Researcher: How does a small helical binder cover exposed aromatic side chains while also satisfying the charges and backbone groups around them? That is the problem at this site on a nucleotidyltransferase from Pelistega ratti.

The target sequence is: MRPSELLLQYKEDIKVIFVKYPHIKSPHIFGSVCDGSDEEGSDIDFLVYPDRGVTYFDIAELQSDLENLLQCRVDITTHRGLPNQWRDKIIHHAVLL

The starting minibinder, 86 residues long, is: MSALEFLKEVIKKFKGFDLEKELEIAKELAEIVKKNPRKKRILKEKGEYVMREIKNGNIEVDEENPFYIIDLLMMAHLLEEDEKKQ

Predicted complex (target, then binder):
């Protein structure tokens, strides 16, 4: 199943997972899912805006929960973790969940 | 230069950080992470990405966030473990 199809099928369950992490805000999707180039086996790219003090341990826990739900590799990127060269472009095209 | 040695050089320029204490904490956290294979994979992959982008000048190290510094050091420990097993 393609990542774009998984996102549609599990959209409400994904939202429930994010409720568990109120300190990790504004989940967006970006990458191949948004431009339609996603293929079976592609990662699902999330962009999030965590509060200060959120750790990569917290991000890894969220990512693990999403991977369990979706049975697909997930990559969670933070807005500060975006490369300077592409940050504005990715943020501009990212789609709010 | 290993990821850990690189980070030590970057961090020693920061004011108000006790590098030895943060290294000790990061090592302990890395041991905890190693017990969970999925979180270990996730944090190794994030560590590889973050270290590469810092070395290339594409991402800045947040000097004012001690959790971020400990996270970087912890991920660097995870990366070194795989190198030693080779």
């Amino acid at each position: 199943m393609r990542p774009s199809e998984l996102l549609l099928q599990y959209k409400e369950d994904i939202k429930v997972i994010f409720v568990k992490y109120p300190h990790i805000k504004s989940p967006h999707i970006f990458g191949s899912v948004c431009d339609g180039s996603d293929e079976e086996g592609s990662d699902i790219d999330f962009l999030v805006y965590p509060d200060r003090g959120v750790t990569y341990f917290d991000i890894a826990e969220l990512q693990s929960d999403l991977e369990n739900l979706l049975q697909c590799r997930v990559d969670i990127t933070t807005h500060r973790g975006l490369p300077n060269q592409w940050r504005d472009k990715i943020i501009h095209h990212a789609v709010l969940l | 230069m290993s990821a850990l040695e690189f980070l030590k050089e970057v961090i020693k320029k920061f004011k108000g950080f006790d590098l030895e204490k943060e290294l000790e904490i990061a090592k302990e956290l890395a041991e905890i992470v190693k017990k969970n294979p999925r979180k270990k994979r996730i944090l190794k992959e994030k560590g590889e990405y973050v270290m590469r982008e810092i070395k290339n000048g594409n991402i800045e190290v947040d000097e004012e966030n001690p959790f971020y510094i400990i996270d970087l050091l912890m991920m660097a420990h995870l990366l070194e473990e795989d190198e030693k097993k080779q």

Modeller: Every structure and outcome here comes from computational prediction, with no assay behind it. Initially, the binder's helices 2, 3 and 4 surround target Tyr56 and Phe57, and helix 3 forms salt bridges nearby. Mutations are always in the binder, and I label the target's residues as such.

Researcher: What happens with Leu43 to Ile, Lys46 to Glu and Tyr49 to Val?

Modeller: The design ranks far lower than the start, with no reliable pose. Originally, Leu43 touches target Tyr56 and Ala60, Tyr49 meets target Gly81 and Pro83, and Lys46 pairs with target Asp75. Glutamate could repel that aspartate, though the three mutations cannot be separated.

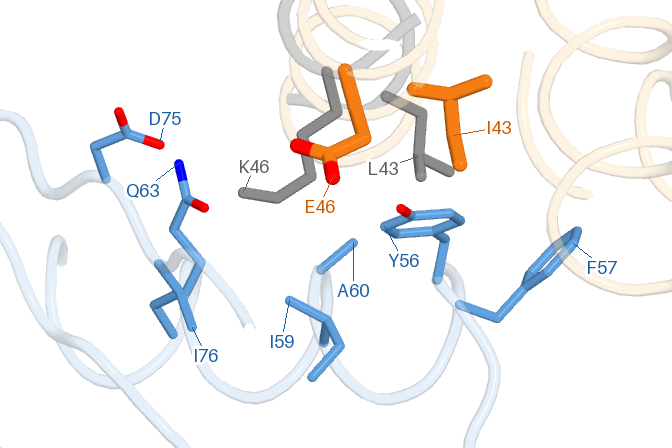
Lys46 to Glu and Leu43 to Ile on the earlier pose, with old side chains gray, new ones orange, and target residues, including Tyr56 and Asp75, blue. Each close-up shows one of several predicted models, with close polar atoms joined by dashes; the text goes by what most predictions agree on, which may be fewer bonds.

Researcher: And Val33 to Thr with Glu53 to Asp?

Modeller: Predicted binding is reduced. Val33 rests against target Phe57, whereas threonine only grazes it, perhaps because a hydroxyl suits the ring less than a methyl does. Either acid at position 53 merely brushes target Pro83.

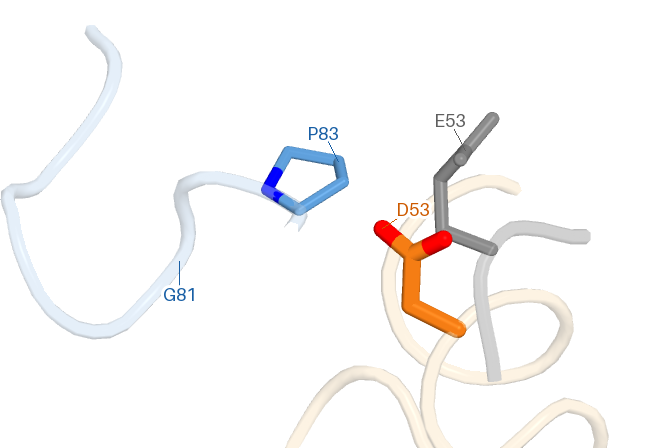
Glu53 to Asp beside target Gly81 and Pro83.

Researcher: What about Leu29 to His and Glu53 to Gly?

Modeller: This ranks lower, so the start remains the current lead. His29 reaches target Phe57, where leucine has no steady contact, but Arg38 loses its hydrogen bond to the backbone of target Ser64. Gly53 gives up a faint contact and may also destabilize helix 3.

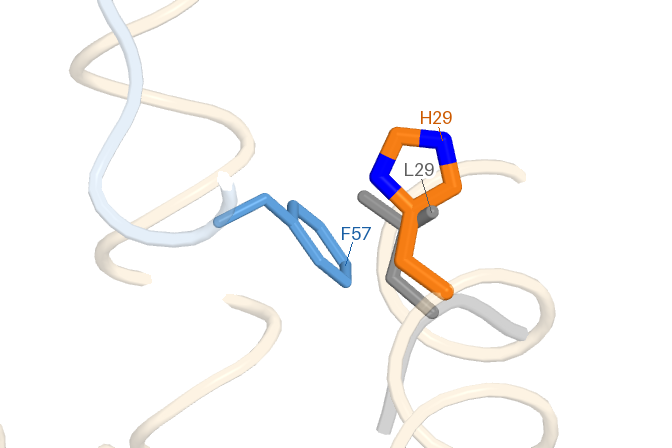
Leu29 to His beside target Phe57.

Researcher: How do Val33 to Ile, Phe67 to Lys and Tyr68 to Ile fare?

Modeller: Predicted binding is improved, and this becomes the current lead. Ile33 stays on target Phe57, while Lys67 gives up phenylalanine's contacts with target Gly53 and Thr55. Ile68 settles against target Gly53 and Tyr56, where tyrosine only skims the latter. A compact hydrophobic side chain may fit better there, although credit belongs to the whole set.

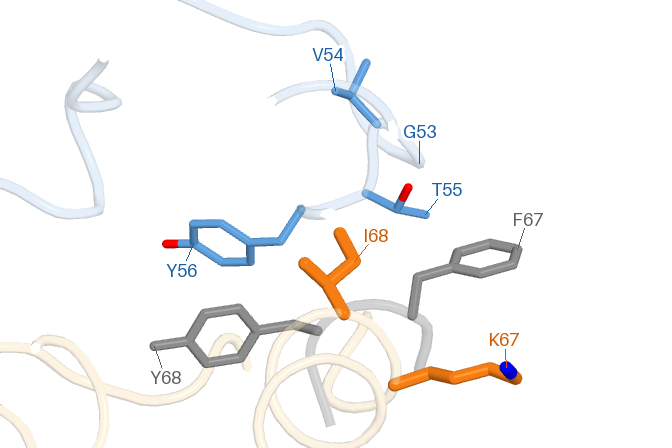
Tyr68 to Ile and Phe67 to Lys near target Gly53, Thr55 and Tyr56.

Researcher: What of Ile59 to Pro, Ile69 to Leu and Leu72 to Tyr?

Modeller: Together they are predicted to be severely damaging. Position 59 leaves target Gly81, and neighbouring Asn58 loses its backbone-to-backbone hydrogen bond with target Asn84, suggesting that proline distorts the binder's loop. Tyr72 keeps contact with target Tyr56, while position 69 loses its faint touch there.

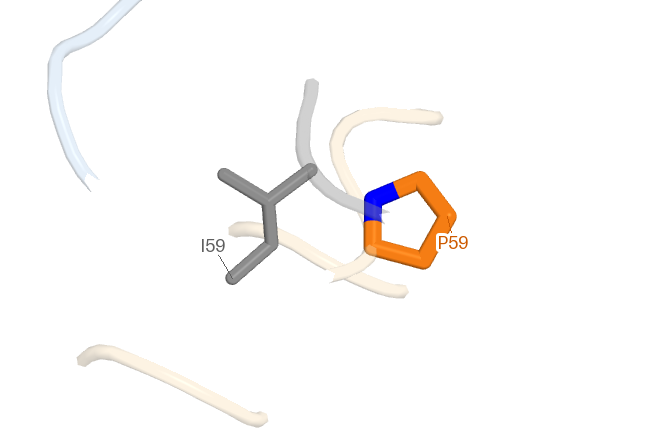
Ile59 to Pro, with the old binder laid onto the new pose and no target residue close enough to draw.

Researcher: And Leu29 to Ala, Lys39 to Leu and Arg41 to Lys?

Modeller: The design ranks far lower and cannot be placed confidently. In the current lead, Leu29 touches target Phe57, Lys39 lies against target Glu61 and Ser64, and Arg41 pairs with target Glu67. Less cover for the ring and a lost positive charge beside an acid are plausible costs.

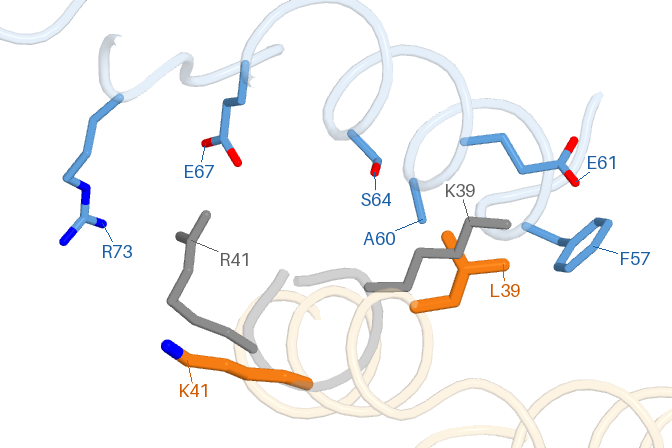
Lys39 to Leu and Arg41 to Lys near target Glu61, Ser64, Glu67 and Arg73.

Researcher: What about Leu29 to His with Glu45 to Asn?

Modeller: This ranks higher and becomes the current lead. The pose shifts, with His29 touching target Thr55 as well as Phe57, Ile32 reaching that same ring, and Gly57 and Glu60 engaging target Asn84. Asn45 gives up the salt bridge to target Arg73. Histidine also appears in the earlier, lower-ranked design with Gly53, so the accompanying mutations seem to matter.

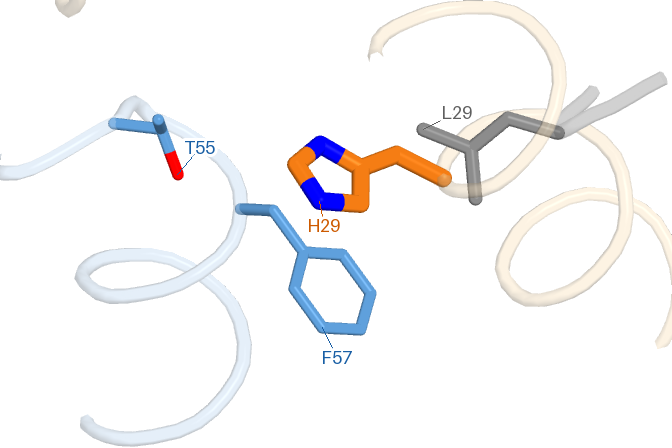
Leu29 to His beside target Thr55 and Phe57.

Researcher: How about Arg38 to Trp, Glu60 to Gln and Ile68 to Leu?

Modeller: Predicted binding is reduced. Trp38 hydrogen-bonds to target Glu67 but cannot replace arginine's salt bridge, and Gln60 hardly reaches target Asn84. Ile68 now contacts target Pro50, Val54, Thr55, Tyr56 and Ile59, whereas leucine retains only Thr55 and Tyr56. Branching may therefore matter even between side chains of equal size.

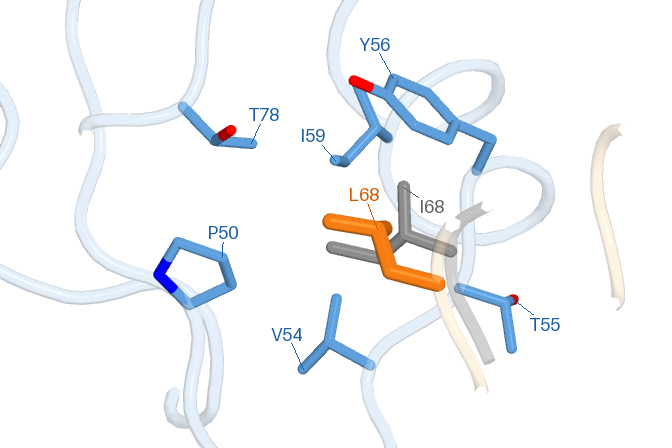
Ile68 to Leu among target Pro50, Val54, Thr55, Tyr56 and Ile59.

Researcher: And His29 to Met with Glu60 to Gln?

Modeller: That pair is predicted to be highly damaging, leaving no dependable pose. It replaces the histidine on target Thr55 and Phe57 and the glutamate on target Asn84. Separate parts of the interface change together, so neither can take the blame alone.

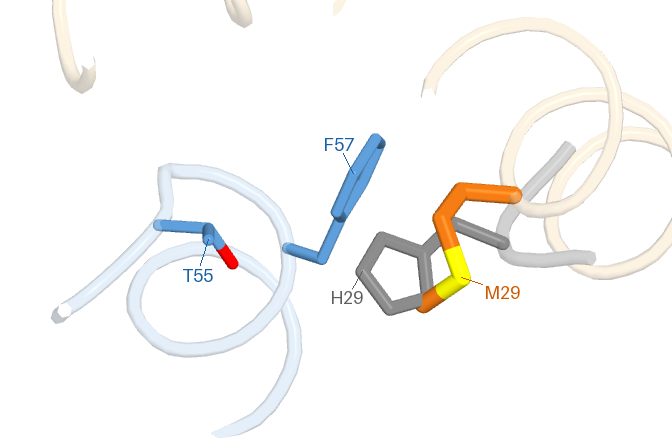
His29 to Met beside target Thr55 and Phe57.

Researcher: What do Ile33 to Trp and Arg38 to Tyr do?

Modeller: They sharply reduce predicted binding. Position 33 moves from target Phe57 to Ala60, and Ile32 also leaves the ring, suggesting that tryptophan is too bulky. Tyr38 leans on target Arg73 in place of the salt bridge to target Glu67, and Lys39 loses its bridge to target Glu61.

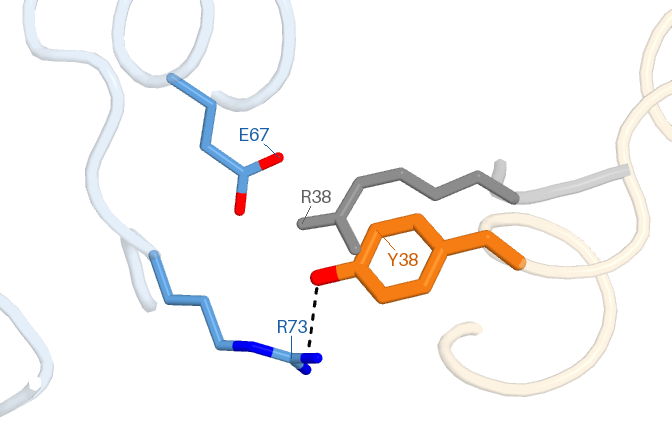
Arg38 to Tyr near target Glu67 and Arg73.

Researcher: What about Ile59 to Met, Lys67 to Arg and Leu72 to Phe?

Modeller: This ranks far lower. Met59 still touches target Gly81, but Arg67 loses the contacts lysine now makes with target Gly53 and Thr55. Phe72 reaches target Ile59 as well as Tyr56, yet the pose shifts, taking Lys46 off target Tyr56 and Ile32 off target Phe57. The added bulk may displace existing packing.

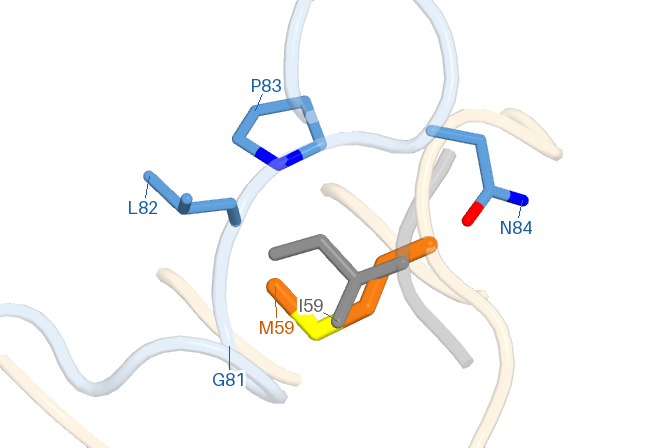
Ile59 to Met beside target Gly81, Leu82, Pro83 and Asn84.

Researcher: And His29 to Leu, Lys67 to Ala and Asp71 to Thr?

Modeller: Predicted binding is greatly reduced. Leu29 keeps target Phe57 but loses Thr55, and neither Ala67 nor Thr71 holds a steady contact. Asp71 accepts hydrogen bonds from the backbone of target Tyr56 and Phe57. Those amides sit at the start of a helix, a natural place for a carboxylate, so losing it probably contributes.

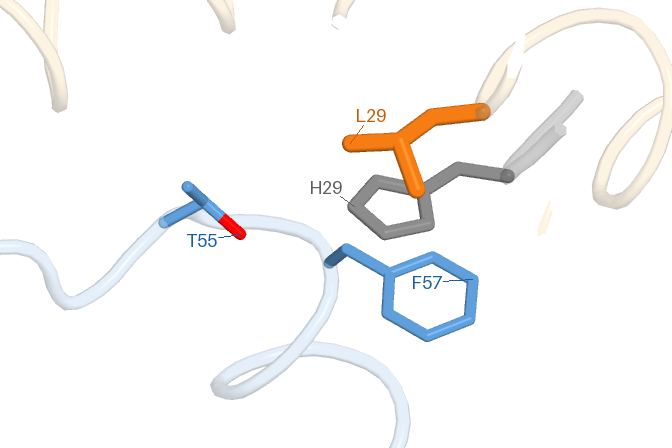
His29 to Leu beside target Thr55 and Phe57.

Researcher: How do Gly47 to Arg, Met51 to Ile and Val61 to Ile fare?

Modeller: They are predicted to be advantageous, and all three enter the current lead. None of the new side chains steadily touches the target, and of the old residues only Val61 brushes it, at target Arg80. The contacts do not explain this gain.

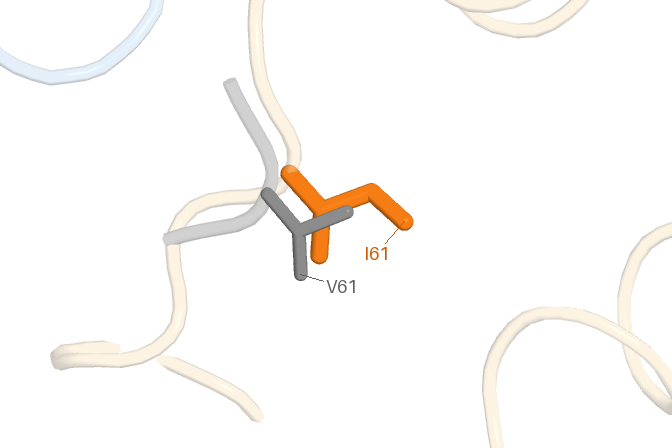
Val61 to Ile, with no target residue close enough to draw.

Researcher: What happens with Ile42 to Glu, Ile59 to Met and Asp71 to Phe?

Modeller: The design ranks far lower, and its placement is uncertain. In the current lead, Ile42 lies against target Ala60, Gln63 and Ser64, and Ile59 against target Pro83. Glu42 may bury a charge, while a phenyl ring cannot make Asp71's hydrogen bonds.

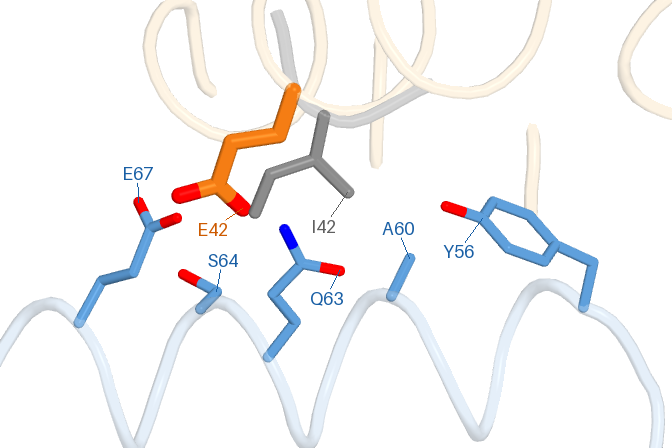
Ile42 to Glu on the earlier pose, near target Ala60, Gln63 and Ser64.

Researcher: And Glu64 to Trp, Ile68 to Arg and Asp71 to Tyr?

Modeller: These are predicted to be very damaging, with no trustworthy pose. They remove Glu64's salt bridge to target Arg80, Ile68's hydrophobic fit beside target Tyr56, and the carboxylate that holds the target's backbone. All three replacements are larger, so crowding may add to the chemical mismatch.

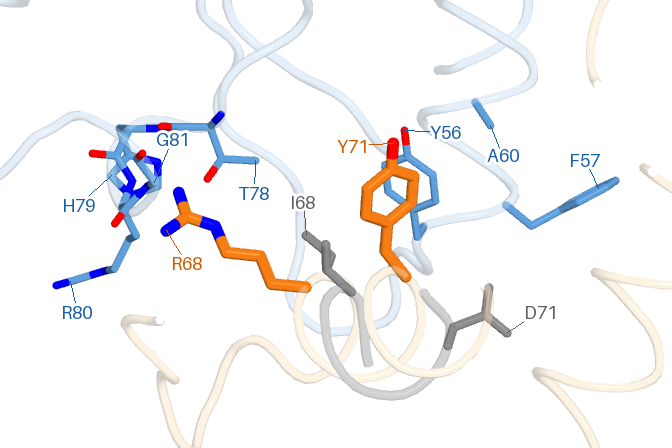
Ile68 to Arg and Asp71 to Tyr on the earlier pose, near target Tyr56, Phe57 and Arg80.

Researcher: What about Lys39 to Glu and Asn65 to Thr?

Modeller: Predicted binding is steeply reduced, and no clear pose emerges. Lys39 pairs with target Glu61, so reversing its charge could create repulsion. Asn65 hydrogen-bonds to the backbone of target Asp51, which the shorter threonine may not reach.

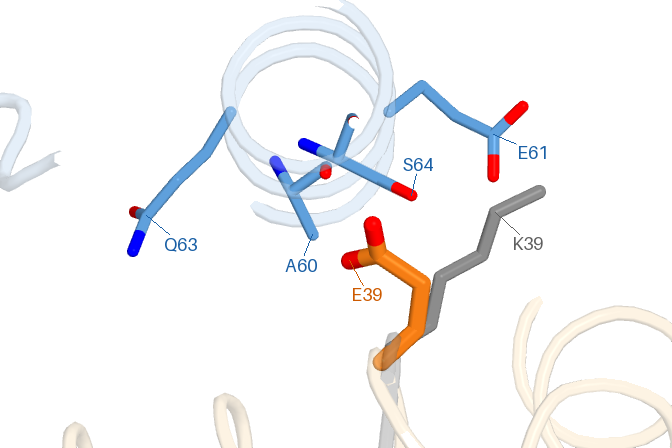
Lys39 to Glu on the earlier pose, near target Glu61 and Ser64.

Researcher: And His29 to Met, Ile33 to Val and Ile68 to Tyr?

Modeller: This ranks far lower, without a reliable pose. His29 and Ile33 both cover target Phe57, and Ile68 nestles among target Pro50, Val54 and Tyr56. Valine may provide less cover and tyrosine may fit poorly, but both occur in the starting design, so neither alone rules out a modelled complex.

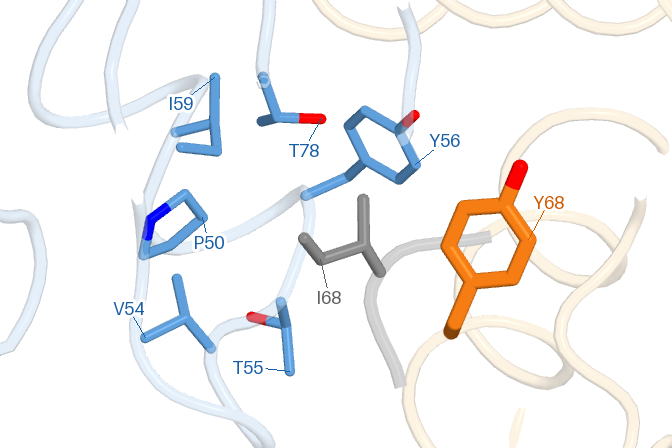
Ile68 to Tyr among target Pro50, Val54, Thr55, Tyr56 and Ile59.

Researcher: Which design ranks highest overall?

Modeller: The one carrying Leu29 to His, Val33 to Ile, Glu45 to Asn, Gly47 to Arg, Met51 to Ile, Val61 to Ile, Phe67 to Lys and Tyr68 to Ile. It ranks far higher than the start, and its interface is confidently predicted.

Its sequence is: MSALEFLKEVIKKFKGFDLEKELEIAKEHAEIIKKNPRKKRILKNKREYVIREIKNGNIEIDEENPKIIIDLLMMAHLLEEDEKKQ

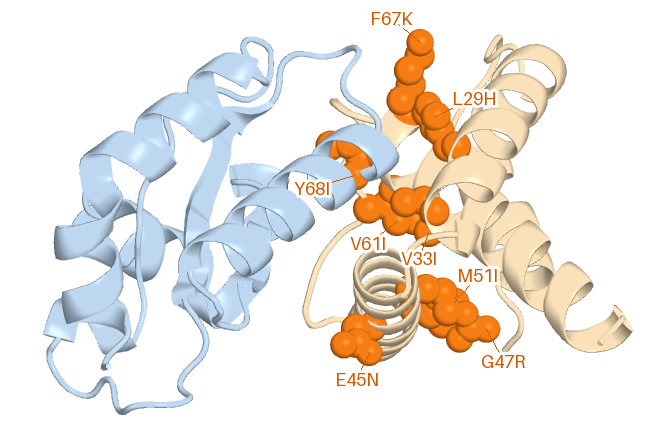
The whole final complex, with the target pale blue, the binder pale orange and side chains that differ from the start as orange spheres.

Researcher: What does this target want from a binder?

Modeller: Since the mutations come in groups, the preferences at single positions are inferences. The predictions favor snug packing around target Tyr56 and Phe57, with His29, Ile32 and Ile33 on the phenylalanine, Leu43, Ile68 and Leu72 on the tyrosine, and Met75 on both. Beside these, they favor a hydrophobic Ile42 against the target's helix and a carboxylate at 71 to cap its backbone amides.

Around that core, they favor positive side chains at 38, 39 and 41 facing target Glu61 and Glu67, Lys46 reaching the backbone of target Ile76, and an acid at 64 for target Arg80. The binder's loop adds hydrogen bonds from Asn58 to target Asn84 and from Asn65 to target Asp51.

They disfavor designs that put acids at 39, 42 or 46, proline at 59, or bulky aromatics at 33, 38, 68 or 72, and every design that replaces Asp71 ranks far lower.